The target is a DUF3617 family protein from the Vibrio harveyi group.

Target sequence: MFKKTCILVSMIALSSSVYASGFENQRSPSIEYGSLVVARTFQNLNGQVNIGIQAINDECKGFSSQPMPVPSLEVNGVMVKHYGQCMMEGIRMDFPATDKGIEYVKKEFLGRAKVIYKQGDFKATFDTSGYSDAAKEAENEGSGI

Starting minibinder: MKIKFERQGDDFYVAKIEKSGGYSSGAPLQRRPDHLTARVIVLKDRRFADAIVRLPKPFDFDSEEDKEELREKLEEAVEELREELEELE

In silico complex, binder last:
């Protein structure tokens, strides 16, 4: 008769599941693109918490010296003006350009289970769980405390 | 590793980090009156990770001492981020 003790122990060890969803380390991966396109909180130059879409982008050949106006993104059905900036070679971040846009997008991440970005054929959906902690982390980026 | 600090515009500085082992790395810098932050980004293939490095003191880009302190923290952050990306492979 064969002993099954090793099999049962292995099955117990496999019972744990880790679900990655929403914000972790200030980033929420998109459902459509995973880590290639993420939403991330940051503190802007005015000390405000903002939310950027940070993505792989081959057109970025280096750093941009300043943000530039870029095509608007539709965020949960509302067109929001954006700036874009090359964060380094191969990485771009787009973010709301106006105070009204910043506040609208922050309200959507705080109040909705998901936020959907659209532009032409581009669509990226972000789970918002953990946003409050991610926003607090961004708020603390400039703090001395 | 080789890290160069460059001015890219009015009050805009970056840390350019030497490419190595298929990694590209860089860090936009934000200087505020009482601290400096750097958003360190590491990219390999189609994956990236980033972290915030913070110096809780005024930063002078003409100070070699300040730059060396920042360089050390950036090197530590880059190494940690590279390890993070290796674990995701």
């Amino acid at each position: 008769m064969f002993k099954k003790t090793c099999i049962l122990v292995s099955m117990i060890a496999l019972s744990s599941s880790v679900y990655a969803s929403g914000f972790e380390n200030q980033r929420s991966p998109s459902i459509e693109y995973g880590s290639l396109v993420v939403a991330r909180t940051f503190q802007n130059l005015n000390g405000q918490v903002n939310i950027g879409i940070q993505a792989i982008n081959d057109e970025c050949k280096g750093f941009s010296s300043q943000p530039m106006p870029v095509p608007s993104l539709e965020v949960n059905g509302v067109m929001v003006k954006h700036y874009g900036q090359c964060m380094m070679e191969g990485i771009r971040m787009d973010f709301p350009a106006t105070d009204k846009g910043i506040e609208y997008v922050k309200k959507e991440f705080l109040g909705r289970a998901k936020v959907i970005y659209k532009q032409g054929d581009f669509k990226a959906t972000f789970d918002t769980s953990g946003y409050s902690d991610a926003a607090k982390e961004a708020e603390n980026e400039g703090s001395g405390i | 590793m080789k890290i160069k600090f460059e001015r890219q515009g009015d009050d805009f500085y970056v840390a350019k980090i030497e490419k190595s082992g298929g990694y590209s790395s860089g860090a936009p810098l934000q200087r505020r009156p009482d601290h400096l932050t750097a958003r360190v980004i590491v990219l390999k293939d189609r994956r990236f990770a980033d972290a915030i490095v913070r110096l809780p003191k005024p930063f002078d880009f003409d100070s070699e001492e300040d730059k060396e302190e920042l360089r050390e923290k950036l090197e530590e952050a880059v190494e940690e981020l590279r390890e993070e990306l290796e674990e995701l492979e």

Every structure here is a computed model, and every binding outcome is a prediction rather than a measurement.

## Step 1: Positions 24, 39, 50 and 54

We begin with S24G+R39I+D50E+R54K. Binder Ser24 grazes target Met88, and binder Arg39 pairs with target Glu141 beside the like-charged Arg40. Binder Asp50 engages the target's Arg27, Arg40 and Gln54, while binder Arg54 hydrogen-bonds to the target's Ser143 backbone.

According to the prediction, this variant binds worse than the starting design, which remains our reference, the best so far. No reliable pose emerges, so we cannot trace the cause.

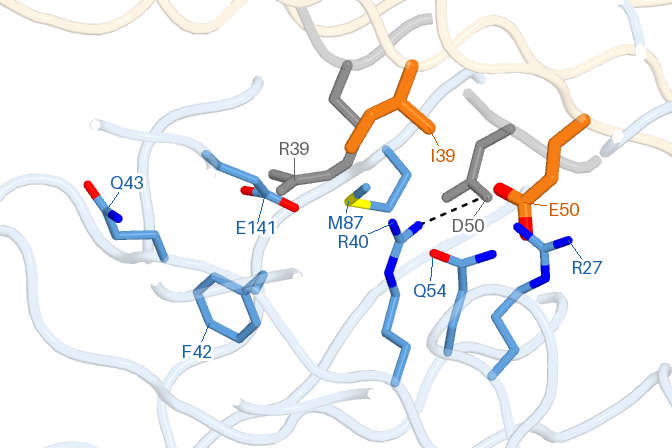
D50E and R39I near target Arg27, Arg40 and Glu141, with old side chains gray, new ones orange and target residues blue. Each close-up shows one of several predicted models, with close polar atoms joined by dashes; only those that persist from model to model count as bonds in the text.

## Step 2: Positions 15, 19, 48 and 50

Next comes A15V+K19V+F48T+D50N. Besides Asp50, this changes the binder's Ala15, which brushes target Phe63; Lys19, salt-bridged to target Glu89; and Phe48, resting on target Val38, Gln54, Ile56 and Ile91.

Set against the reference, its predicted binding is far inferior. The pose is uncertain, but removing charged partners and an aromatic ring together is plausibly costly.

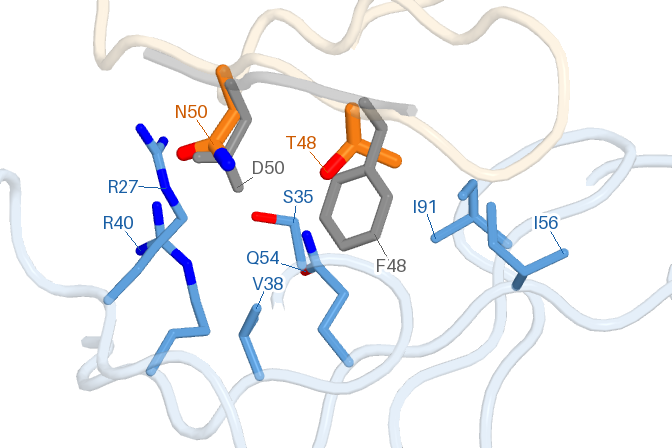
F48T and D50N, overlaid on the earlier pose, near target Arg27, Arg40, Ile56 and Ile91.

## Step 3: Positions 19 and 35

Consider K19R+H35E. Binder Lys19 reaches from a loop to target Glu89, and binder His35 lies against target Gly142.

Relative to the reference, the pair makes the modeled interaction much weaker, with no dependable pose. Arginine keeps its charge, whereas the new glutamate might repel target Glu141, but neither is tested alone.

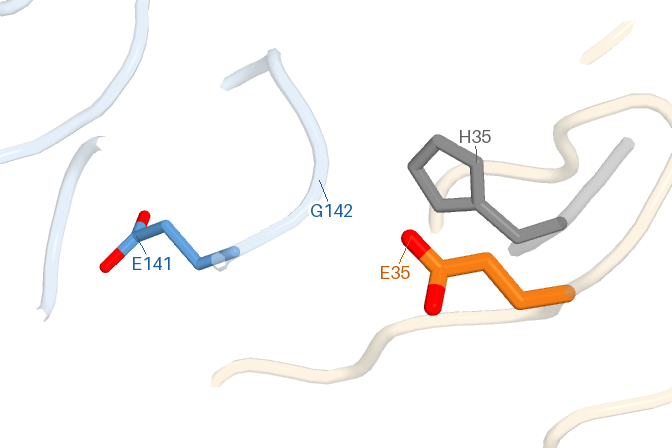
H35E beside target Glu141 and Gly142.

## Step 4: Positions 48 and 54

F48A+R54H changes the binder's fifth strand, where Phe48 covers the target patch around Ile56 and Arg54 bonds to the target backbone.

When this is modeled, the complex is destabilized and its geometry unresolved. Lost hydrophobic burial, histidine's shorter reach, or both could be responsible.

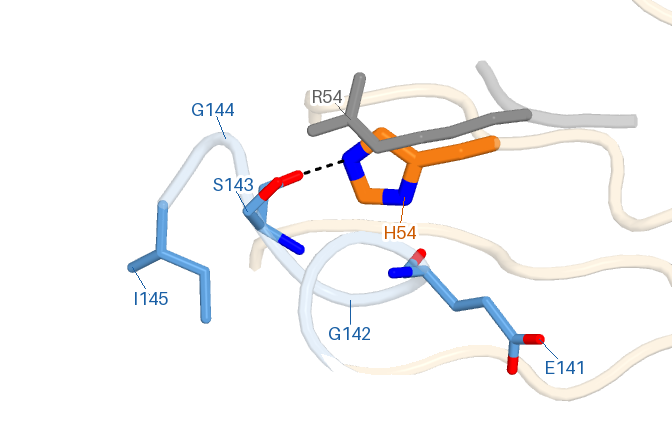
R54H near target residues Glu141 through Ile145.

## Step 5: Position 50

Now take D50A alone. Binder Asp50 forms salt bridges with target Arg27 and Arg40 and a hydrogen bond with target Gln54.

The model's verdict is severely impaired binding. Even without a trustworthy pose, we can infer that the carboxylate matters here. The earlier glutamate and asparagine variants, though accompanied by other changes, fit a need for both aspartate's charge and its length.

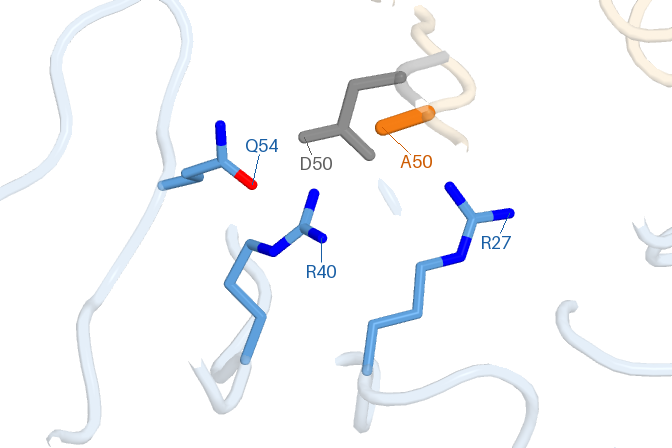
D50A facing target Arg27, Arg40 and Gln54.

## Step 6: Positions 12, 35, 39 and 48

In F12H+H35N+R39H+F48Y, binder Phe12 starts against target Ser64 and Ser65. The binder's His35, Arg39 and Phe48 sit by target Gly142, Arg40 and Ile56, respectively.

This variant is predicted to bind better and becomes the reference. Binder Tyr48 retains hydrophobic packing and adds a hydrogen bond to the target's Gln54 backbone. Binder His39 rests on target Arg40, giving up the Glu141 salt bridge but probably easing repulsion. Binder His12 keeps target Ser65, and binder Asn35 skims the target's tail. No single substitution can claim the gain.

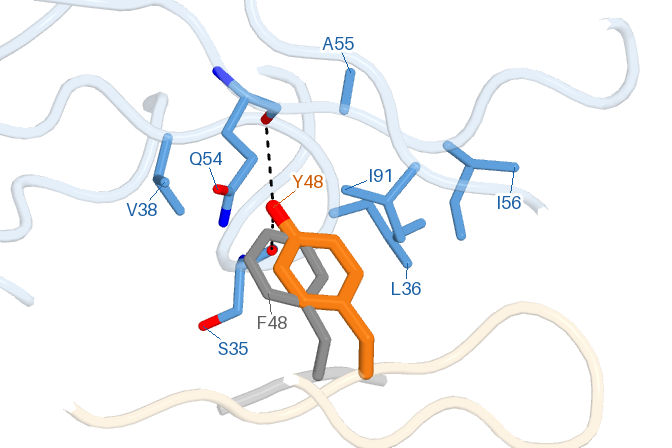
F48Y among target Leu36, Val38, Gln54, Ile56 and Ile91.

## Step 7: Positions 8 and 12

We turn to Q8K+H12Y. Binder Gln8 touches target Phe63 and makes a backbone hydrogen bond with target Ser65, which binder His12 also contacts.

Against the new reference, computed binding is markedly inferior. With no credible pose, the contacts offer no explanation.

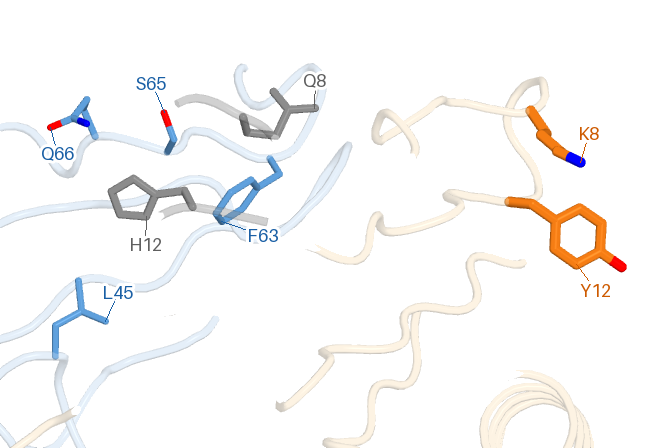
H12Y and Q8K, overlaid on the earlier pose, near target Phe63 and Ser65.

## Step 8: Positions 12, 25, 28 and 48

Here is H12D+S25L+P28M+Y48P. Binder His12 meets target Ser65, binder Ser25 grazes target Met88, and binder Pro28 sits on target Phe63 and Met87. Binder Tyr48 covers the hydrophobic patch.

These substitutions make the predicted interaction far weaker and leave the pose undefined. Proline at 48 is one suspect, since it removes the ring and can disrupt a strand.

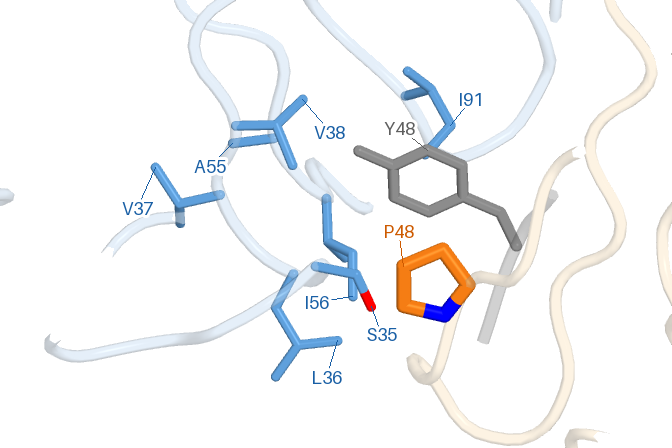
Y48P near target Leu36, Val38, Ile56 and Ile91.

## Step 9: Position 19

K19Y replaces only the binder lysine that pairs with target Glu89.

In the model, the complex is strongly destabilized and has no convincing pose. Tyrosine cannot form that salt bridge, the likeliest explanation. The earlier arginine variant also scored poorly, however, so positive charge alone is no guarantee.

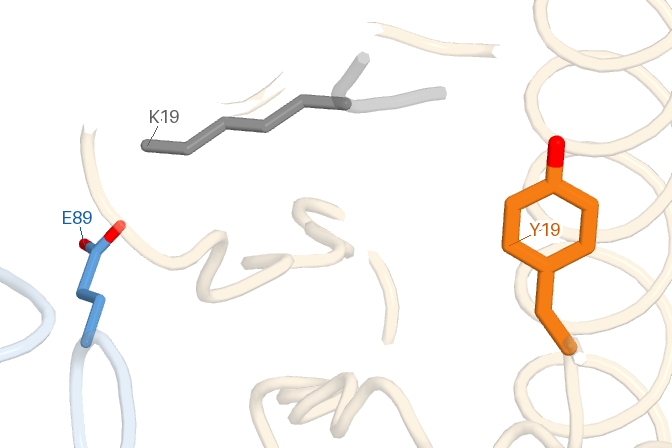
K19Y, overlaid on the earlier pose, beside target Glu89.

## Step 10: Positions 12 and 28

Now we try H12Y+P28N, with binder His12 against target Ser65 and binder Pro28 against target Phe63 and Met87.

The model reports greatly improved binding, and both substitutions enter the reference. Binder Tyr12 hydrogen-bonds to target Gln85. Binder Asn28 preserves proline's contacts and adds a hydrogen bond to the target's Met87 backbone; replacing proline may also relax the strand. Notice that H12Y fared badly alongside Q8K, so its company matters.

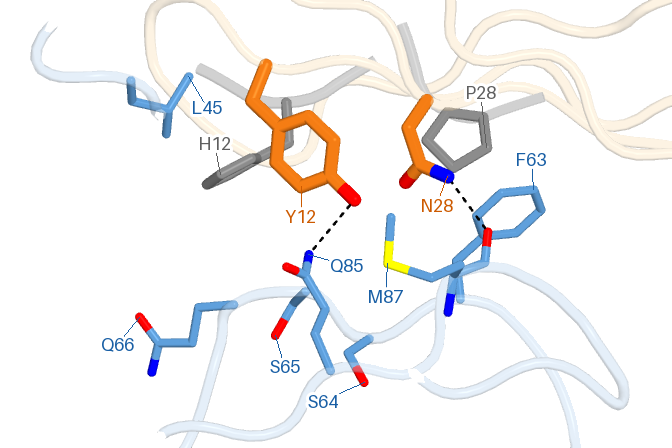
P28N and H12Y near target Phe63, Gln85 and Met87.

## Step 11: Position 52

I52D places an acid on the binder's fifth strand, where Ile52 leans on target Glu141.

According to the prediction, it binds better, so we carry it forward. Binder Asp52 forms salt bridges with target Arg27 and Arg40. Their attraction apparently outweighs the nearby negative charge of target Glu141.

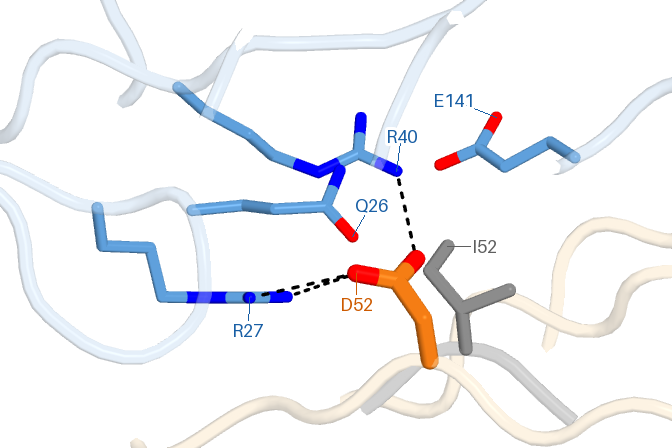
I52D among target Arg27, Arg40 and Glu141.

## Step 12: Positions 26 and 56

For G26F+P56Y, binder Gly26 is only just in reach of target Phe63 and Met88, while binder Pro56 rests on target Ile145.

Compared with the reference, predicted binding is inferior. Binder Phe26 settles onto Phe63 and Met88, but binder Tyr56 finds no lasting partner. The binder also loses Asn28's bond to target Met87 and Arg32's salt bridge to target Glu141. The added bulk may displace more useful contacts.

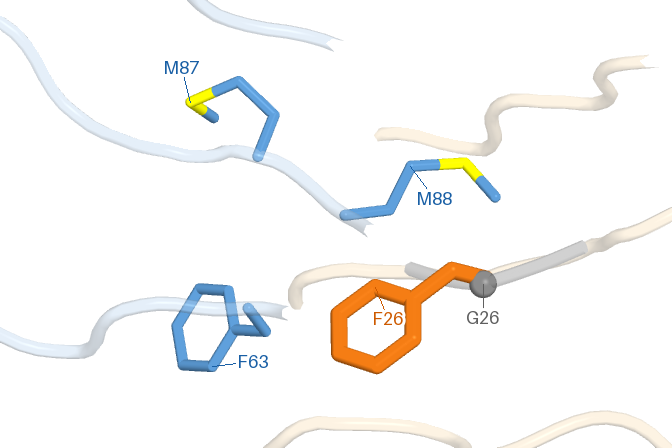
G26F near target Phe63, Met87 and Met88.

## Step 13: Positions 41, 43, 48 and 50

Next is I41L+L43V+Y48N+D50E. Binder Ile41 contacts target Met87, Met88 and Ile91, and binder Leu43 touches target Gly90. The binder's Tyr48 and Asp50 both hydrogen-bond to target Gln54.

The changes make the computed interaction much weaker, without a reliable pose. Losing the ring and lengthening the acid echo earlier setbacks, though we cannot divide the blame.

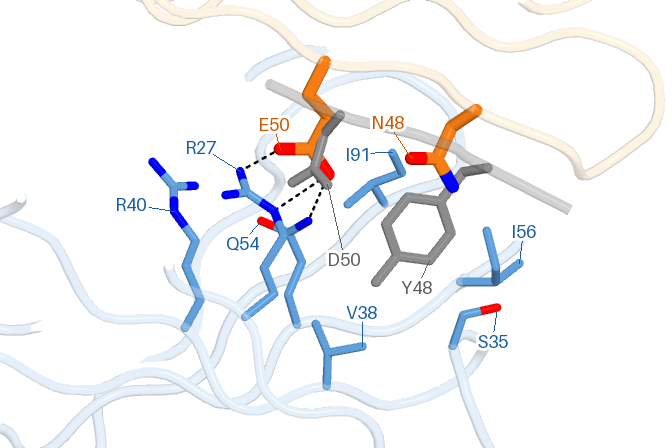
Y48N and D50E near target Arg27, Gln54, Ile56 and Ile91.

## Step 14: Position 56

P56N changes just the binder loop proline that touches target Ile145.

When it is modeled, the complex is essentially unaffected, and the reference stands. Binder Asn56 merely brushes target Gly144, suggesting that proline's contact contributes little.

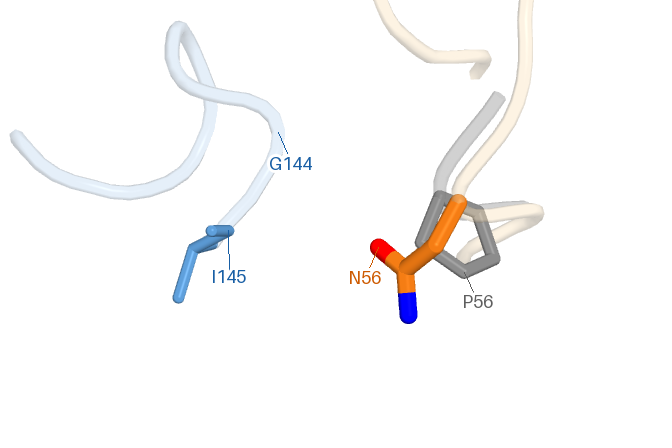
P56N beside target Gly144 and Ile145.

## Step 15: Positions 30, 32, 51 and 54

Consider Q30H+R32K+A51S+R54I. Binder Gln30 contacts target Asn44 and Leu45, and binder Arg32 links target Gln43 and Glu141. Binder Ala51 grazes target Arg27, while binder Arg54 bonds to the target backbone at Asn140 and Ser143.

The model returns roughly unaltered binding, so we keep the reference. Binder His30 retains target Leu45, and binder Lys32 retains target Gln43. Binder Ser51 changes little, and binder Ile54 lies on target Glu141. The lost polar contacts seem dispensable, or offset by new ones.

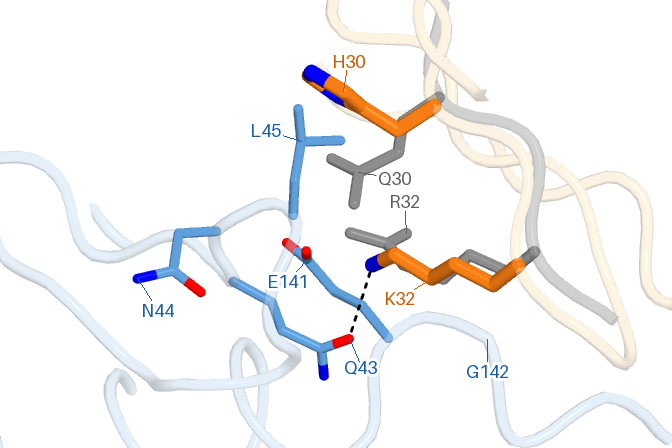
R32K and Q30H near target Gln43, Asn44, Leu45 and Glu141.

## Step 16: Position 15

A15G removes the methyl group from a second-strand binder residue that scarcely meets target Phe63.

The variant is predicted to bind much like the reference and is not adopted. Glycine keeps the same glancing contact, so the methyl probably adds little.

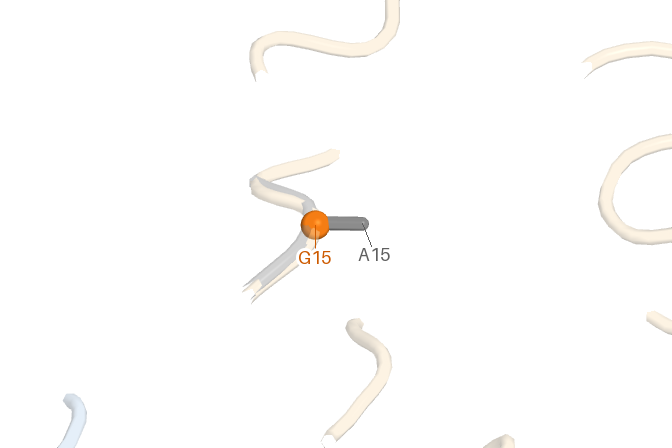
A15G, with no target residue close enough to be drawn.

## Step 17: Positions 12 and 30

In Y12M+Q30H, the binder's original Tyr12 and Gln30 hydrogen-bond to target Gln85 and the target's Asn44 backbone, respectively.

Set against the reference, modeled binding is about indistinguishable, and we keep neither substitution. Both new residues lie on target Leu45, perhaps compensating for the missing bonds. This hints that Asn28 mattered more than Tyr12 in step 10, without proving it.

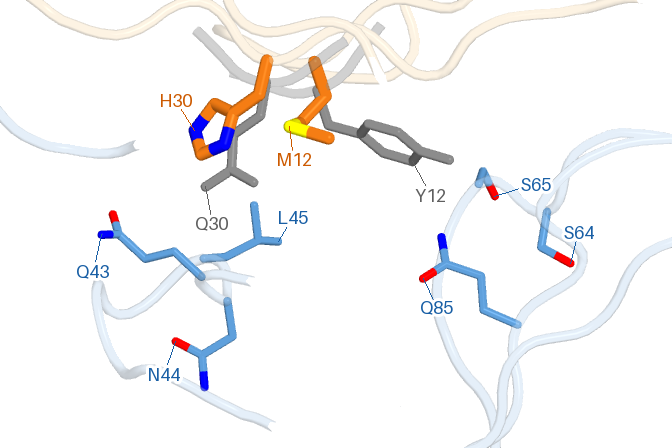
Q30H and Y12M near target Asn44, Leu45 and Gln85.

## Step 18: Positions 27 and 48

Take A27P+Y48H. Binder Ala27 lightly touches target Phe63, and binder Tyr48 contacts target Leu36, Gln54, Ile56 and Ile91.

Relative to the reference, the predicted interaction is far weaker and the pose uncertain. Proline could distort the strand, or histidine could be too small and polar for the patch.

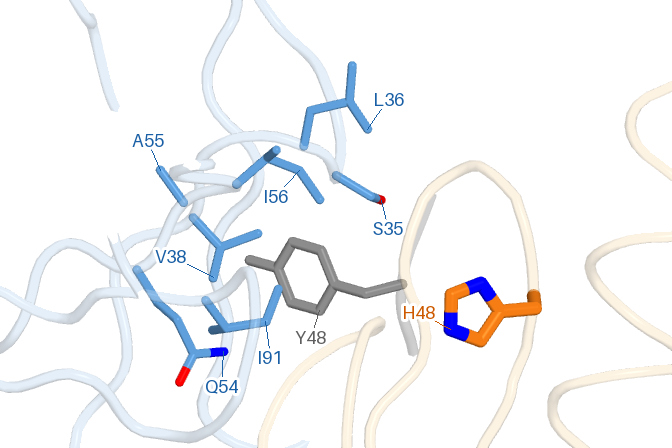
Y48H, overlaid on the earlier pose, near target Leu36, Gln54, Ile56 and Ile91.

## Step 19: Position 39

H39W enlarges the binder histidine that lies against target Arg40 and hydrogen-bonds to it.

In the model, the complex is greatly destabilized. Binder Trp39 reaches target Arg40, Phe42, Gln54, Met87 and Met93, but the Arg40 hydrogen bond disappears, and the binder's Tyr12 and Arg32 lose bonds too. The ring probably crowds this polar site, despite touching more of it.

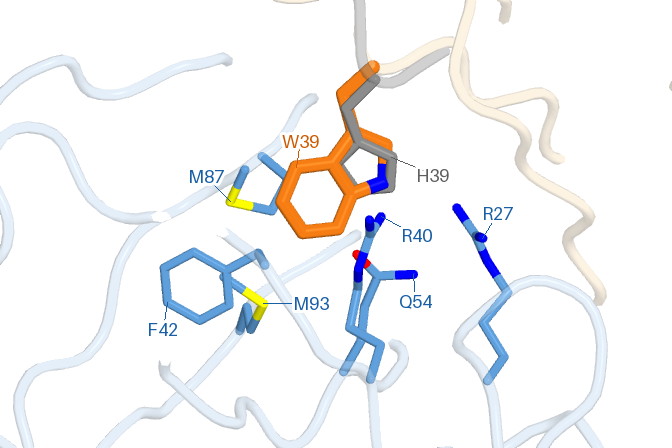
H39W among target Arg40, Phe42, Gln54, Met87 and Met93.

## What the target wants

The best design comes from step 11 and carries F12Y+P28N+H35N+R39H+F48Y+I52D. It is predicted to bind far better than the start, with a confidently modeled interface.

Final sequence: MKIKFERQGDDYYVAKIEKSGGYSSGANLQRRPDNLTAHVIVLKDRRYADADVRLPKPFDFDSEEDKEELREKLEEAVEELREELEELE

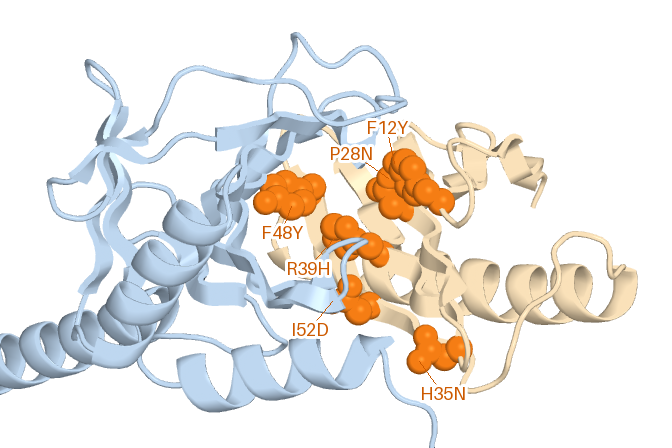
The whole final complex, with the target pale blue, the binder pale orange and side chains that differ from the start as orange spheres.

The predictions favor aspartates at binder positions 50 and 52, facing the target's Arg27 and Arg40, and lysine at 19, opposite target Glu89. These have the clearest support from single substitutions, along with histidine over tryptophan at 39.

Combined substitutions point to a large aromatic at 48, preferably tyrosine, over target Ile56 and Ile91, and to asparagine at 28, bonding to the target's Met87 backbone. Binder Ile41 supplies further hydrophobic packing, though it is never tested alone. Positions 12, 15, 30, 32, 51, 54 and 56 tolerate some change.

The predictions argue against removing the charges at 19 or 50, shrinking the ring at 48 or crowding position 39. More tentatively, they also discourage adding prolines to the binding strands.